Client: The target is the N-glycosidase YbiA, with this sequence: MRQGNYSLEALQMAVRAGEHFDYLFFWGHRPSSSGAITASCFSQWWPSPFEVDGITYASAEHWMMAEKARLFGDESTLLRILSAKSPAEAKAFGRQVSGFNQQVWEENCFESVCKGNVHKFSQHPELGEFLISTRTLVLVEASPVDRVWGIGLAQDDERAGDPLRWNGSNLLGFALMVVRDRIANINKTEE

The starting minibinder is: MLEMEEEDKEILLRMLRKFYENKDKMSTEEKQKALEEIKEFAKKLKEKYGLEFMASIDSDDYTPEDIAADFYLAFGIEEFYEVAMEIKQ

Computed backbone of the complex, before any changes:
């Protein structure tokens, strides 16, 4: 799979051509009991406050929902999202965005998630270091219930290791791989 | 403020909690069937209480924790908020 071309179609194409990949599965935002950084930090719900243009976002989910509200010009819902007590509440407010158009959102959501995660992983060096440490692994959200951002399969499902058998697009996994590349490039160009 | 009938609250909470308690024992297909059953009951409640904001209930990224969060926002019932945070984990 070409660097920077992370999509389900590109991955499936590479697998059909005989290319071999190794996978890292994640699902959920539970911290480890030891406090060590784990792949749970890849969750949009991981508590990871970051600041963009003077506005603090409590998590990547708050960012994504705020971007949705901005895209459709819903200022009152934007303010509710920014004040949401949890990612669950922010996501629920995002479902209330007025003027919502599914096609427009689908055209913009992947890059919005990439942008927010660049801020998240850049402003939390320990998280950025963990993400970089995954090197060339294909990052996979093994959610049995999310077919857009995850693969629609749990990690222990026999099909989870075969992208030709996935039930979802894995958009979050691919977005994190984009972010991994962007952060690695930032690190290379710093003096 | 909307008032949720106690029977409706108990049924929906039981379905959501059962999903969480059994998630490690269920296959992908069983989890998906459980989600569809929860969505079906949630749709009945959406119509019963006139919850217009739940228009995306049929989307492929609408999850048990999203259902719980939406009912928390609709009724202010703390048990739904607590379930929403537990299911995602």
């Amino acid at each position: 799979m070409r660097q920077g071309n992370y999509s389900l179609e590109a991955l499936q194409m590479a697998v059909r051509a005989g290319e071999h990949f190794d996978y890292l599965f994640f699902w959920g935002h539970r911290p480890s009991s030891s406090g060590a950084i784990t792949a749970s930090c890849f969750s949009q719900w991981w508590p990871s406050p970051f600041e963009v243009d003077g506005i603090t976002y409590a998590s990547a989910e708050h960012w994504m929902m705020a971007e949705k509200a901005r895209l459709f010009g819903d200022e009152s819902t934007l303010l509710r999202i920014l004040s949401a007590k949890s990612p669950a509440e922010a996501k629920a407010f995002g479902r209330q965005v007025s003027g919502f158009n599914q096609q427009v959102w689908e055209e913009n959501c992947f890059e919005s998630v990439c942008k927010g995660n660049v801020h998240k992983f850049s402003q939390h060096p320990e998280l950025g270091e963990f993400l970089i440490s995954t090197r060339t692994l294909v990052l996979v959200e093994a959610s049995p219930v999310d077919r857009v951002w995850g693969i629609g399969l749990a990690q222990d499902d026999e099909r989870a290791g075969d992208p030709l058998r996935w039930n979802g697009s894995n958009l979050l996994g691919f977005a994190l791989m984009v972010v991994r590349d962007r952060i690695a490039n930032i690190n290379k160009t710093e003096e | 403020m909307l008032e949720m009938e106690e029977e409706d609250k108990e049924i929906l909470l039981r379905m959501l909690r059962k999903f969480y308690e059994n998630k490690d024992k269920m296959s992908t297909e069983e989890k998906q069937k459980a989600l569809e059953e929860i969505k079906e009951f949630a749709k009945k409640l959406k119509e019963k209480y006139g919850l217009e904001f739940m228009a995306s209930i049929d989307s492929d990224d609408y999850t048990p924790e999203d259902i719980a969060a939406d009912f928390y926002l609709a009724f202010g019932i703390e048990e739904f908020y607590e379930v929403a945070m537990e299911i995602k984990q």

Consultant: All structures and binding outcomes here are computed predictions, not measurements.

Client: Binder Tyr81, in helix 4, rests against target Ser86. Is predicted binding worse or better with Tyr81 to Glu?

Consultant: Far better, and this mutant becomes the baseline. Glu81 hydrogen-bonds to Ser86, whose hydroxyl probably suits a carboxylate better than a bulky ring. New contacts elsewhere may contribute: binder Lys23 meets target Trp27, binder Tyr72 meets target Glu89, and the backbone of binder Met85 hydrogen-bonds to target His29.

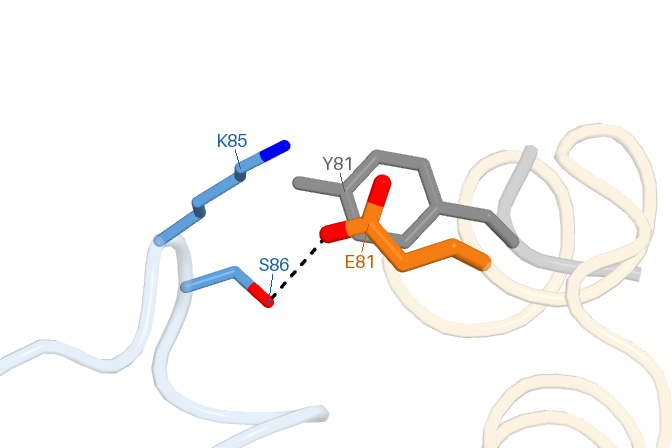
Tyr81 to Glu near target Lys85 and Ser86, with the old side chain gray, the new one orange and target residues blue. Dashes in these pictures mark polar contacts in a single prediction; a bond that most other predictions lack is treated as absent in the text.

Client: Binder Gln89, at the chain's end, touches target His29. Would the Gln89 to Ile mutant bind better or worse than the baseline?

Consultant: Worse, by prediction, so Gln89 stays. Isoleucine touches both His29 and Arg30 of the target, but this polar loop may prefer a polar neighbor.

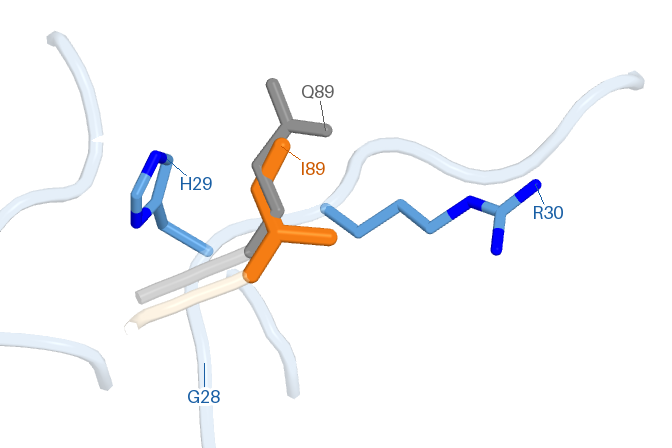
Gln89 to Ile beside target Gly28, His29 and Arg30.

Client: Binder Pro64, at the start of helix 3, sits against target Val145. Would Pro64 to Met outcompete the baseline?

Consultant: No, it is expected to lose by a wide margin. Methionine makes no lasting target contact. Proline's compact, rigid ring probably both fits Val145 and steadies the start of the helix.

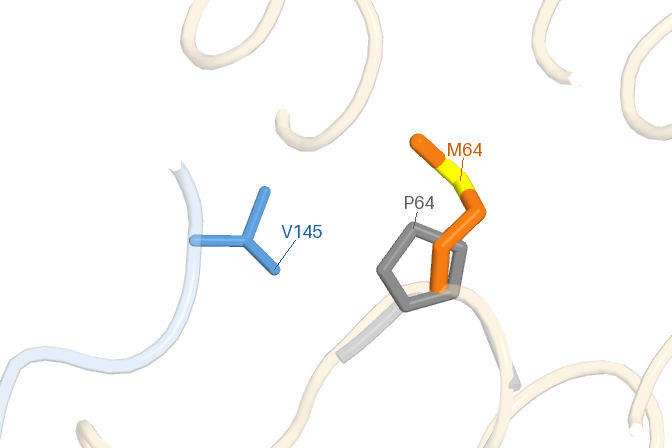
Pro64 to Met with target Val145.

Client: In binder helix 3, Asp70 forms a salt bridge with target Arg95, and Leu73 lies on target Ala92 and Phe93. Is binding worse or better with Asp70 to Tyr plus Leu73 to Trp?

Consultant: Far worse in the prediction, so neither is kept. The mutant has no reliable placement on the target. Losing the salt bridge or crowding the target helix with large rings could be responsible, but the effects cannot be separated.

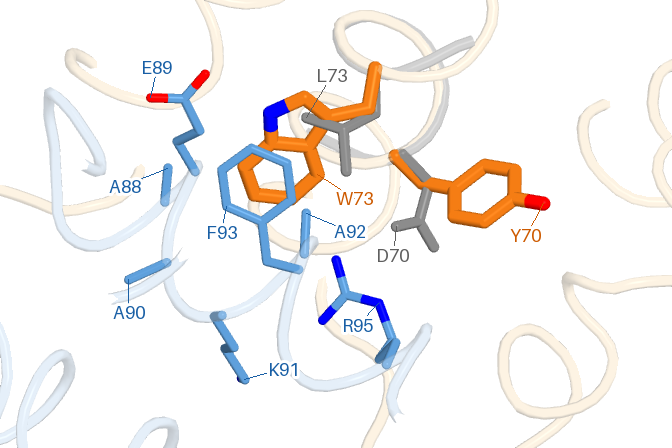
Asp70 to Tyr and Leu73 to Trp, laid onto the baseline's pose, near target Ala92, Phe93 and Arg95.

Client: Binder Gln32, in helix 2, hydrogen-bonds to the backbone of target Pro144 and Gly152. Would Gln32 to Phe bind better or worse than the baseline?

Consultant: Its modelled binding is worse. The ring leans on target Arg147 but cannot make those hydrogen bonds, which seem to be worth more.

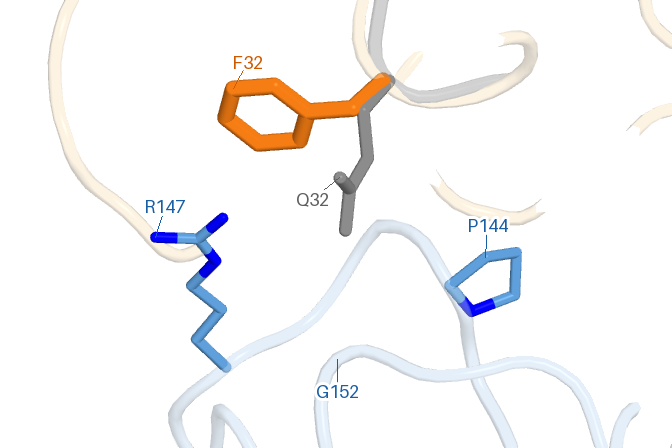
Gln32 to Phe among target Pro144, Arg147 and Gly152.

Client: Back at binder Leu73, which covers target Ala92 and Phe93, would Leu73 to Asp outcompete the baseline?

Consultant: No, it is predicted to lose heavily. No dependable bound arrangement emerges. A carboxylate is probably costly to bury against that nonpolar patch, and nearby target Glu89 may repel it.

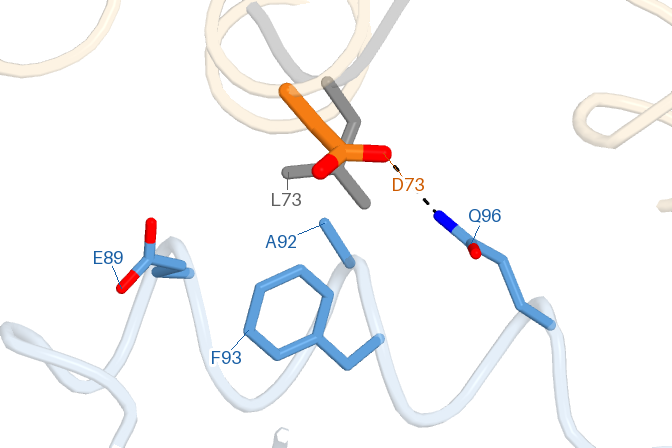
Leu73 to Asp with target Glu89, Ala92, Phe93 and Gln96.

Client: Binder Met85, in helix 4, touches target Trp45, Ser86 and Pro87, besides its backbone bond to His29. Is binding worse or better with Met85 to Tyr, together with Pro64 to Met at the contact with target Val145?

Consultant: Computed binding is far worse, and the baseline stands. The binder's position is too uncertain to describe contacts. Pro64 to Met is already very harmful alone, so this says little about tyrosine.

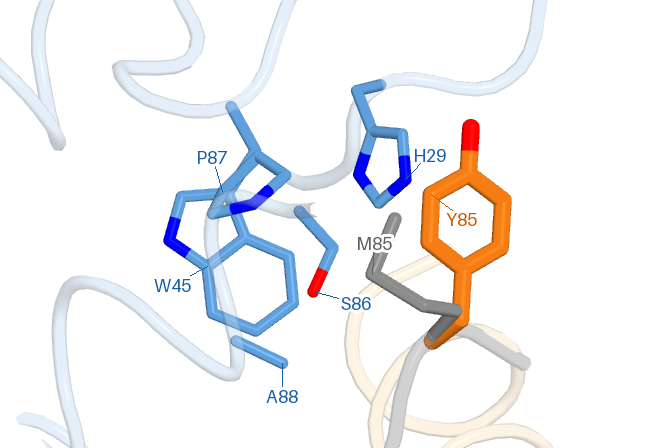
Met85 to Tyr with target His29, Trp45, Ser86 and Pro87.

Client: Asp61, in a binder loop, lies against target Val148. Would Asp61 to Ser bind better or worse than the baseline?

Consultant: Far worse, the prediction says. Serine keeps no stable hold on the target. Aspartate may also help shape the binder loop, since the lost contact hardly explains so large a drop.

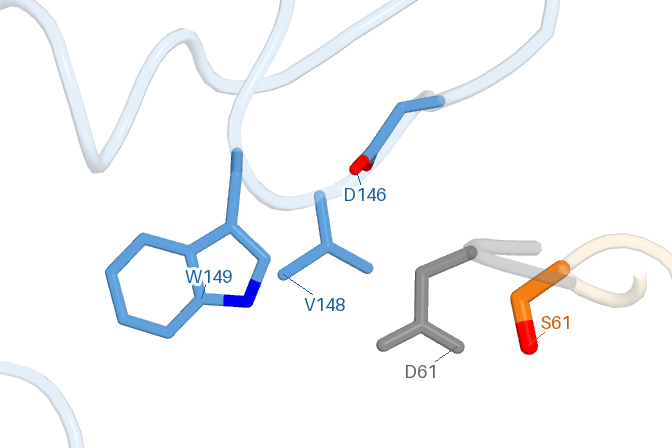
Asp61 to Ser near target Asp146, Val148 and Trp149.

Client: Binder Lys23, in helix 1, touches target Trp27. Binder Thr28, in helix 2, touches target Leu153 and hydrogen-bonds to target Asp157 and the Ala154 backbone. Would Lys23 to Leu plus Thr28 to Arg outcompete the baseline?

Consultant: No, it is expected to fall far behind. Leu23 keeps Trp27 and adds target Pro144, but Arg28 loses threonine's hydrogen bonds and sits near the like charges of target Arg159 and Arg165. Despite some new contacts elsewhere, binder Glu29 also loses its salt bridge to Arg159. The arginine is the likelier cause, though neither replacement appears alone.

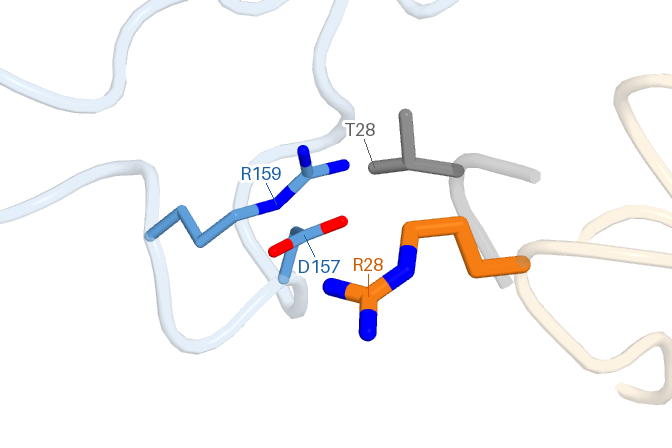
Thr28 to Arg, with the old binder laid onto the new pose, near target Asp157 and Arg159.

Client: Binder Lys31, in helix 2, rests on target Pro144. Is binding worse or better with Lys31 to Ala?

Consultant: Better, as modelled, and this becomes the baseline. Alanine still touches Pro144, so a methyl group may suffice, without the cost of confining a long, charged chain. Binder Met85 loses contact with target Ser86, as it also does in several losing mutants, so that contact seems not to decide outcomes.

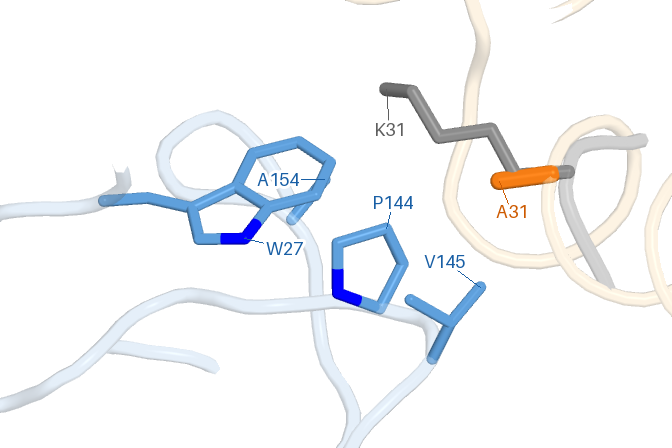
Lys31 to Ala with target Trp27, Pro144, Val145 and Ala154.

Client: Binder Met85 now lies against target Trp45 and Pro87. Would Met85 to Glu bind better or worse than the baseline?

Consultant: It is predicted to bind worse, so Met85 stays. Glutamate hydrogen-bonds to target His29 and keeps Trp45, but loses Pro87. Those two rings probably favor a nonpolar partner.

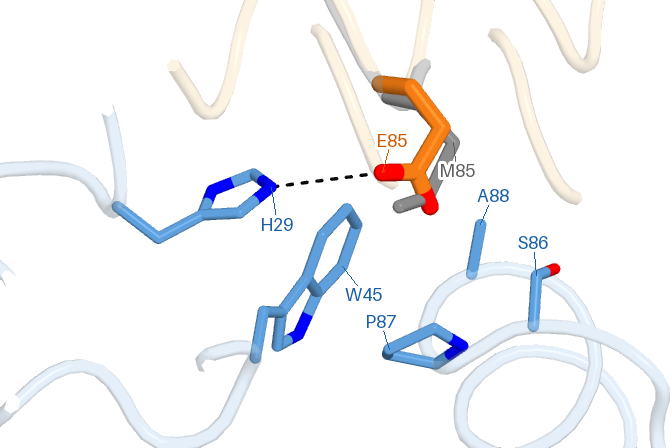
Met85 to Glu near target His29, Trp45 and Pro87.

Client: Binder Ser56, in a loop, has no regular target partner, while binder Leu73 touches target Ala92 and Phe93. Would Ser56 to Leu plus Leu73 to Val outcompete the baseline?

Consultant: Yes, the prediction suggests it would, and both enter the baseline. Leu56 reaches target Phe100, while Val73 keeps both of its predecessor's partners. The added hydrophobic contact is a plausible reason, but neither replacement can be credited separately.

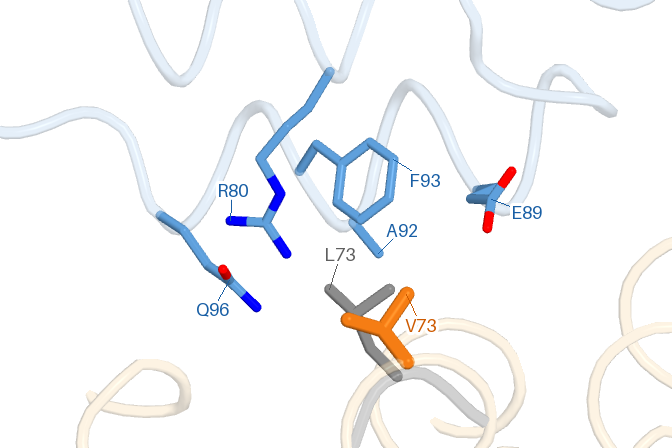
Leu73 to Val with target Glu89, Ala92, Phe93 and Gln96.

Client: Binder Lys23 still leans on target Trp27. Is binding worse or better with Lys23 to Arg?

Consultant: Neither; predicted binding is about the same, and lysine stays. Arginine keeps the contact and hydrogen-bonds to the Trp27 backbone, while binder Gln89 gains a backbone bond to target His29. Repulsion from nearby target Arg30 may cancel these gains.

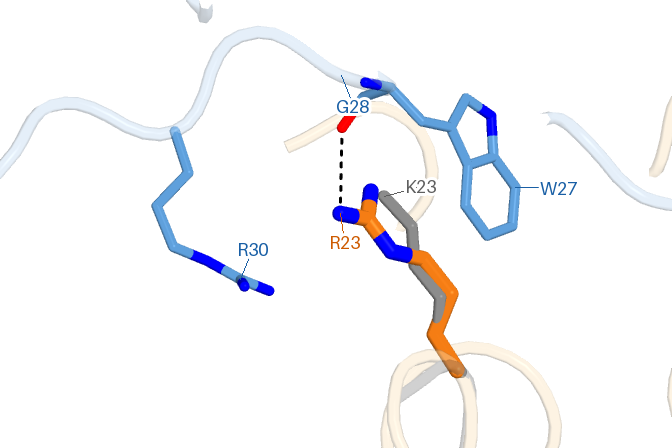
Lys23 to Arg beside target Trp27, Gly28 and Arg30.

Client: Binder Ala69, in helix 3, touches target Ala88. Binder Lys88, in helix 4, touches target His29 and Trp45, makes backbone hydrogen bonds with His29 and forms a salt bridge with target Glu141. Would Ala69 to Gly plus Lys88 to Met bind better or worse than the baseline?

Consultant: Neither; they are computed to be about level, so the baseline holds. Gly69 only grazes target Ala88 and Ala92. Met88 loses the salt bridge but retains Trp45 and the backbone bonds. The charge may therefore be dispensable, unless the replacements offset each other.

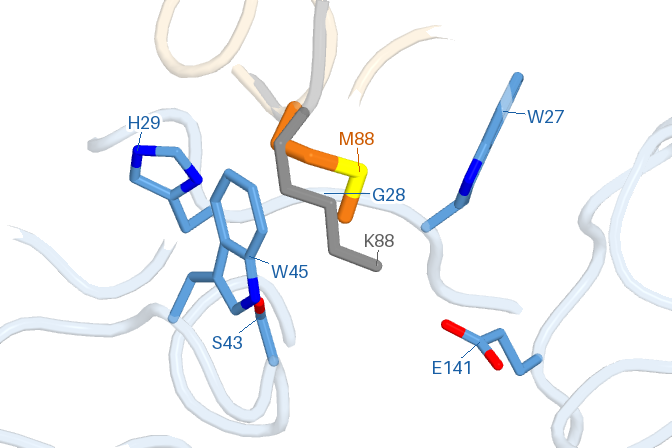
Lys88 to Met with target His29, Trp45 and Glu141.

Client: Binder Glu21, in helix 1, makes no consistent target contact. Would Glu21 to Asp outcompete the baseline?

Consultant: Plausibly not; they look evenly matched in the prediction, and Glu21 stays. Aspartate keeps the charge and likewise finds no partner, which probably explains the tie.

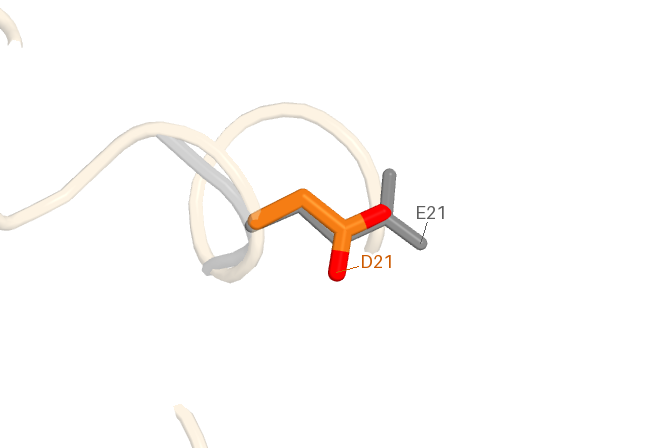
Glu21 to Asp, with no target residue close enough to draw.

Client: Which design ranks best overall?

Consultant: The one carrying Tyr81 to Glu, Lys31 to Ala, Ser56 to Leu and Leu73 to Val. It is predicted to bind far better than the start, with a confidently modelled interface. Its sequence is: MLEMEEEDKEILLRMLRKFYENKDKMSTEEAQKALEEIKEFAKKLKEKYGLEFMALIDSDDYTPEDIAADFYVAFGIEEFEEVAMEIKQ

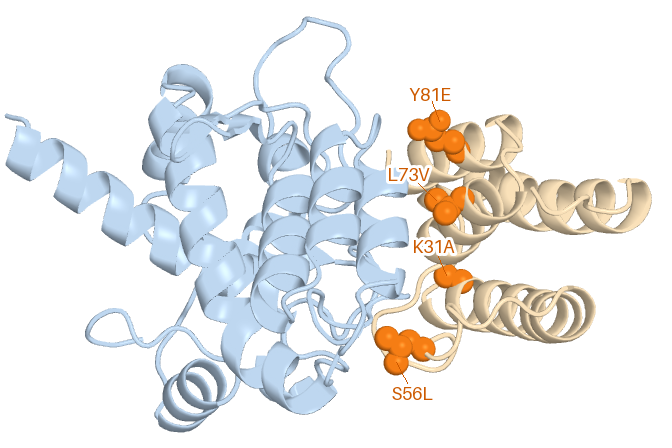
The whole final complex, with the target pale blue, the binder pale orange and side chains that differ from the start as orange spheres.

Client: What does this target want from a binder?

Consultant: Along the target loop from Pro144 to Arg159, the predictions favor compact side chains and well-placed hydrogen bonds. Binder Ala31 and Pro64 fit against target Pro144 and Val145, binder Asp61 meets target Val148, and binder Thr28 and Gln32 bond to the loop's backbone.

On the target helix, they favor a modest aliphatic side chain at binder position 73, over target Ala92 and Phe93. The best design pairs Val73 with binder Leu56, which reaches target Phe100. It also keeps acidic binder Asp66 against target Lys91 and Arg95, and binder Asp70 against Arg95, though neither acid is varied alone.

Near the binder's end, they favor Glu81 bonding to target Ser86, nonpolar Met85 against target Trp45 and Pro87, and polar Gln89 beside target His29.

They disfavor acids on the nonpolar patches, methionine in place of the binder's Pro64, serine in place of its Asp61, and trading its Gln32 hydrogen bonds for a ring. Less certainly, since the evidence comes from paired replacements, they also disfavor arginine facing target Arg159 and large aromatics at binder positions 70 and 73.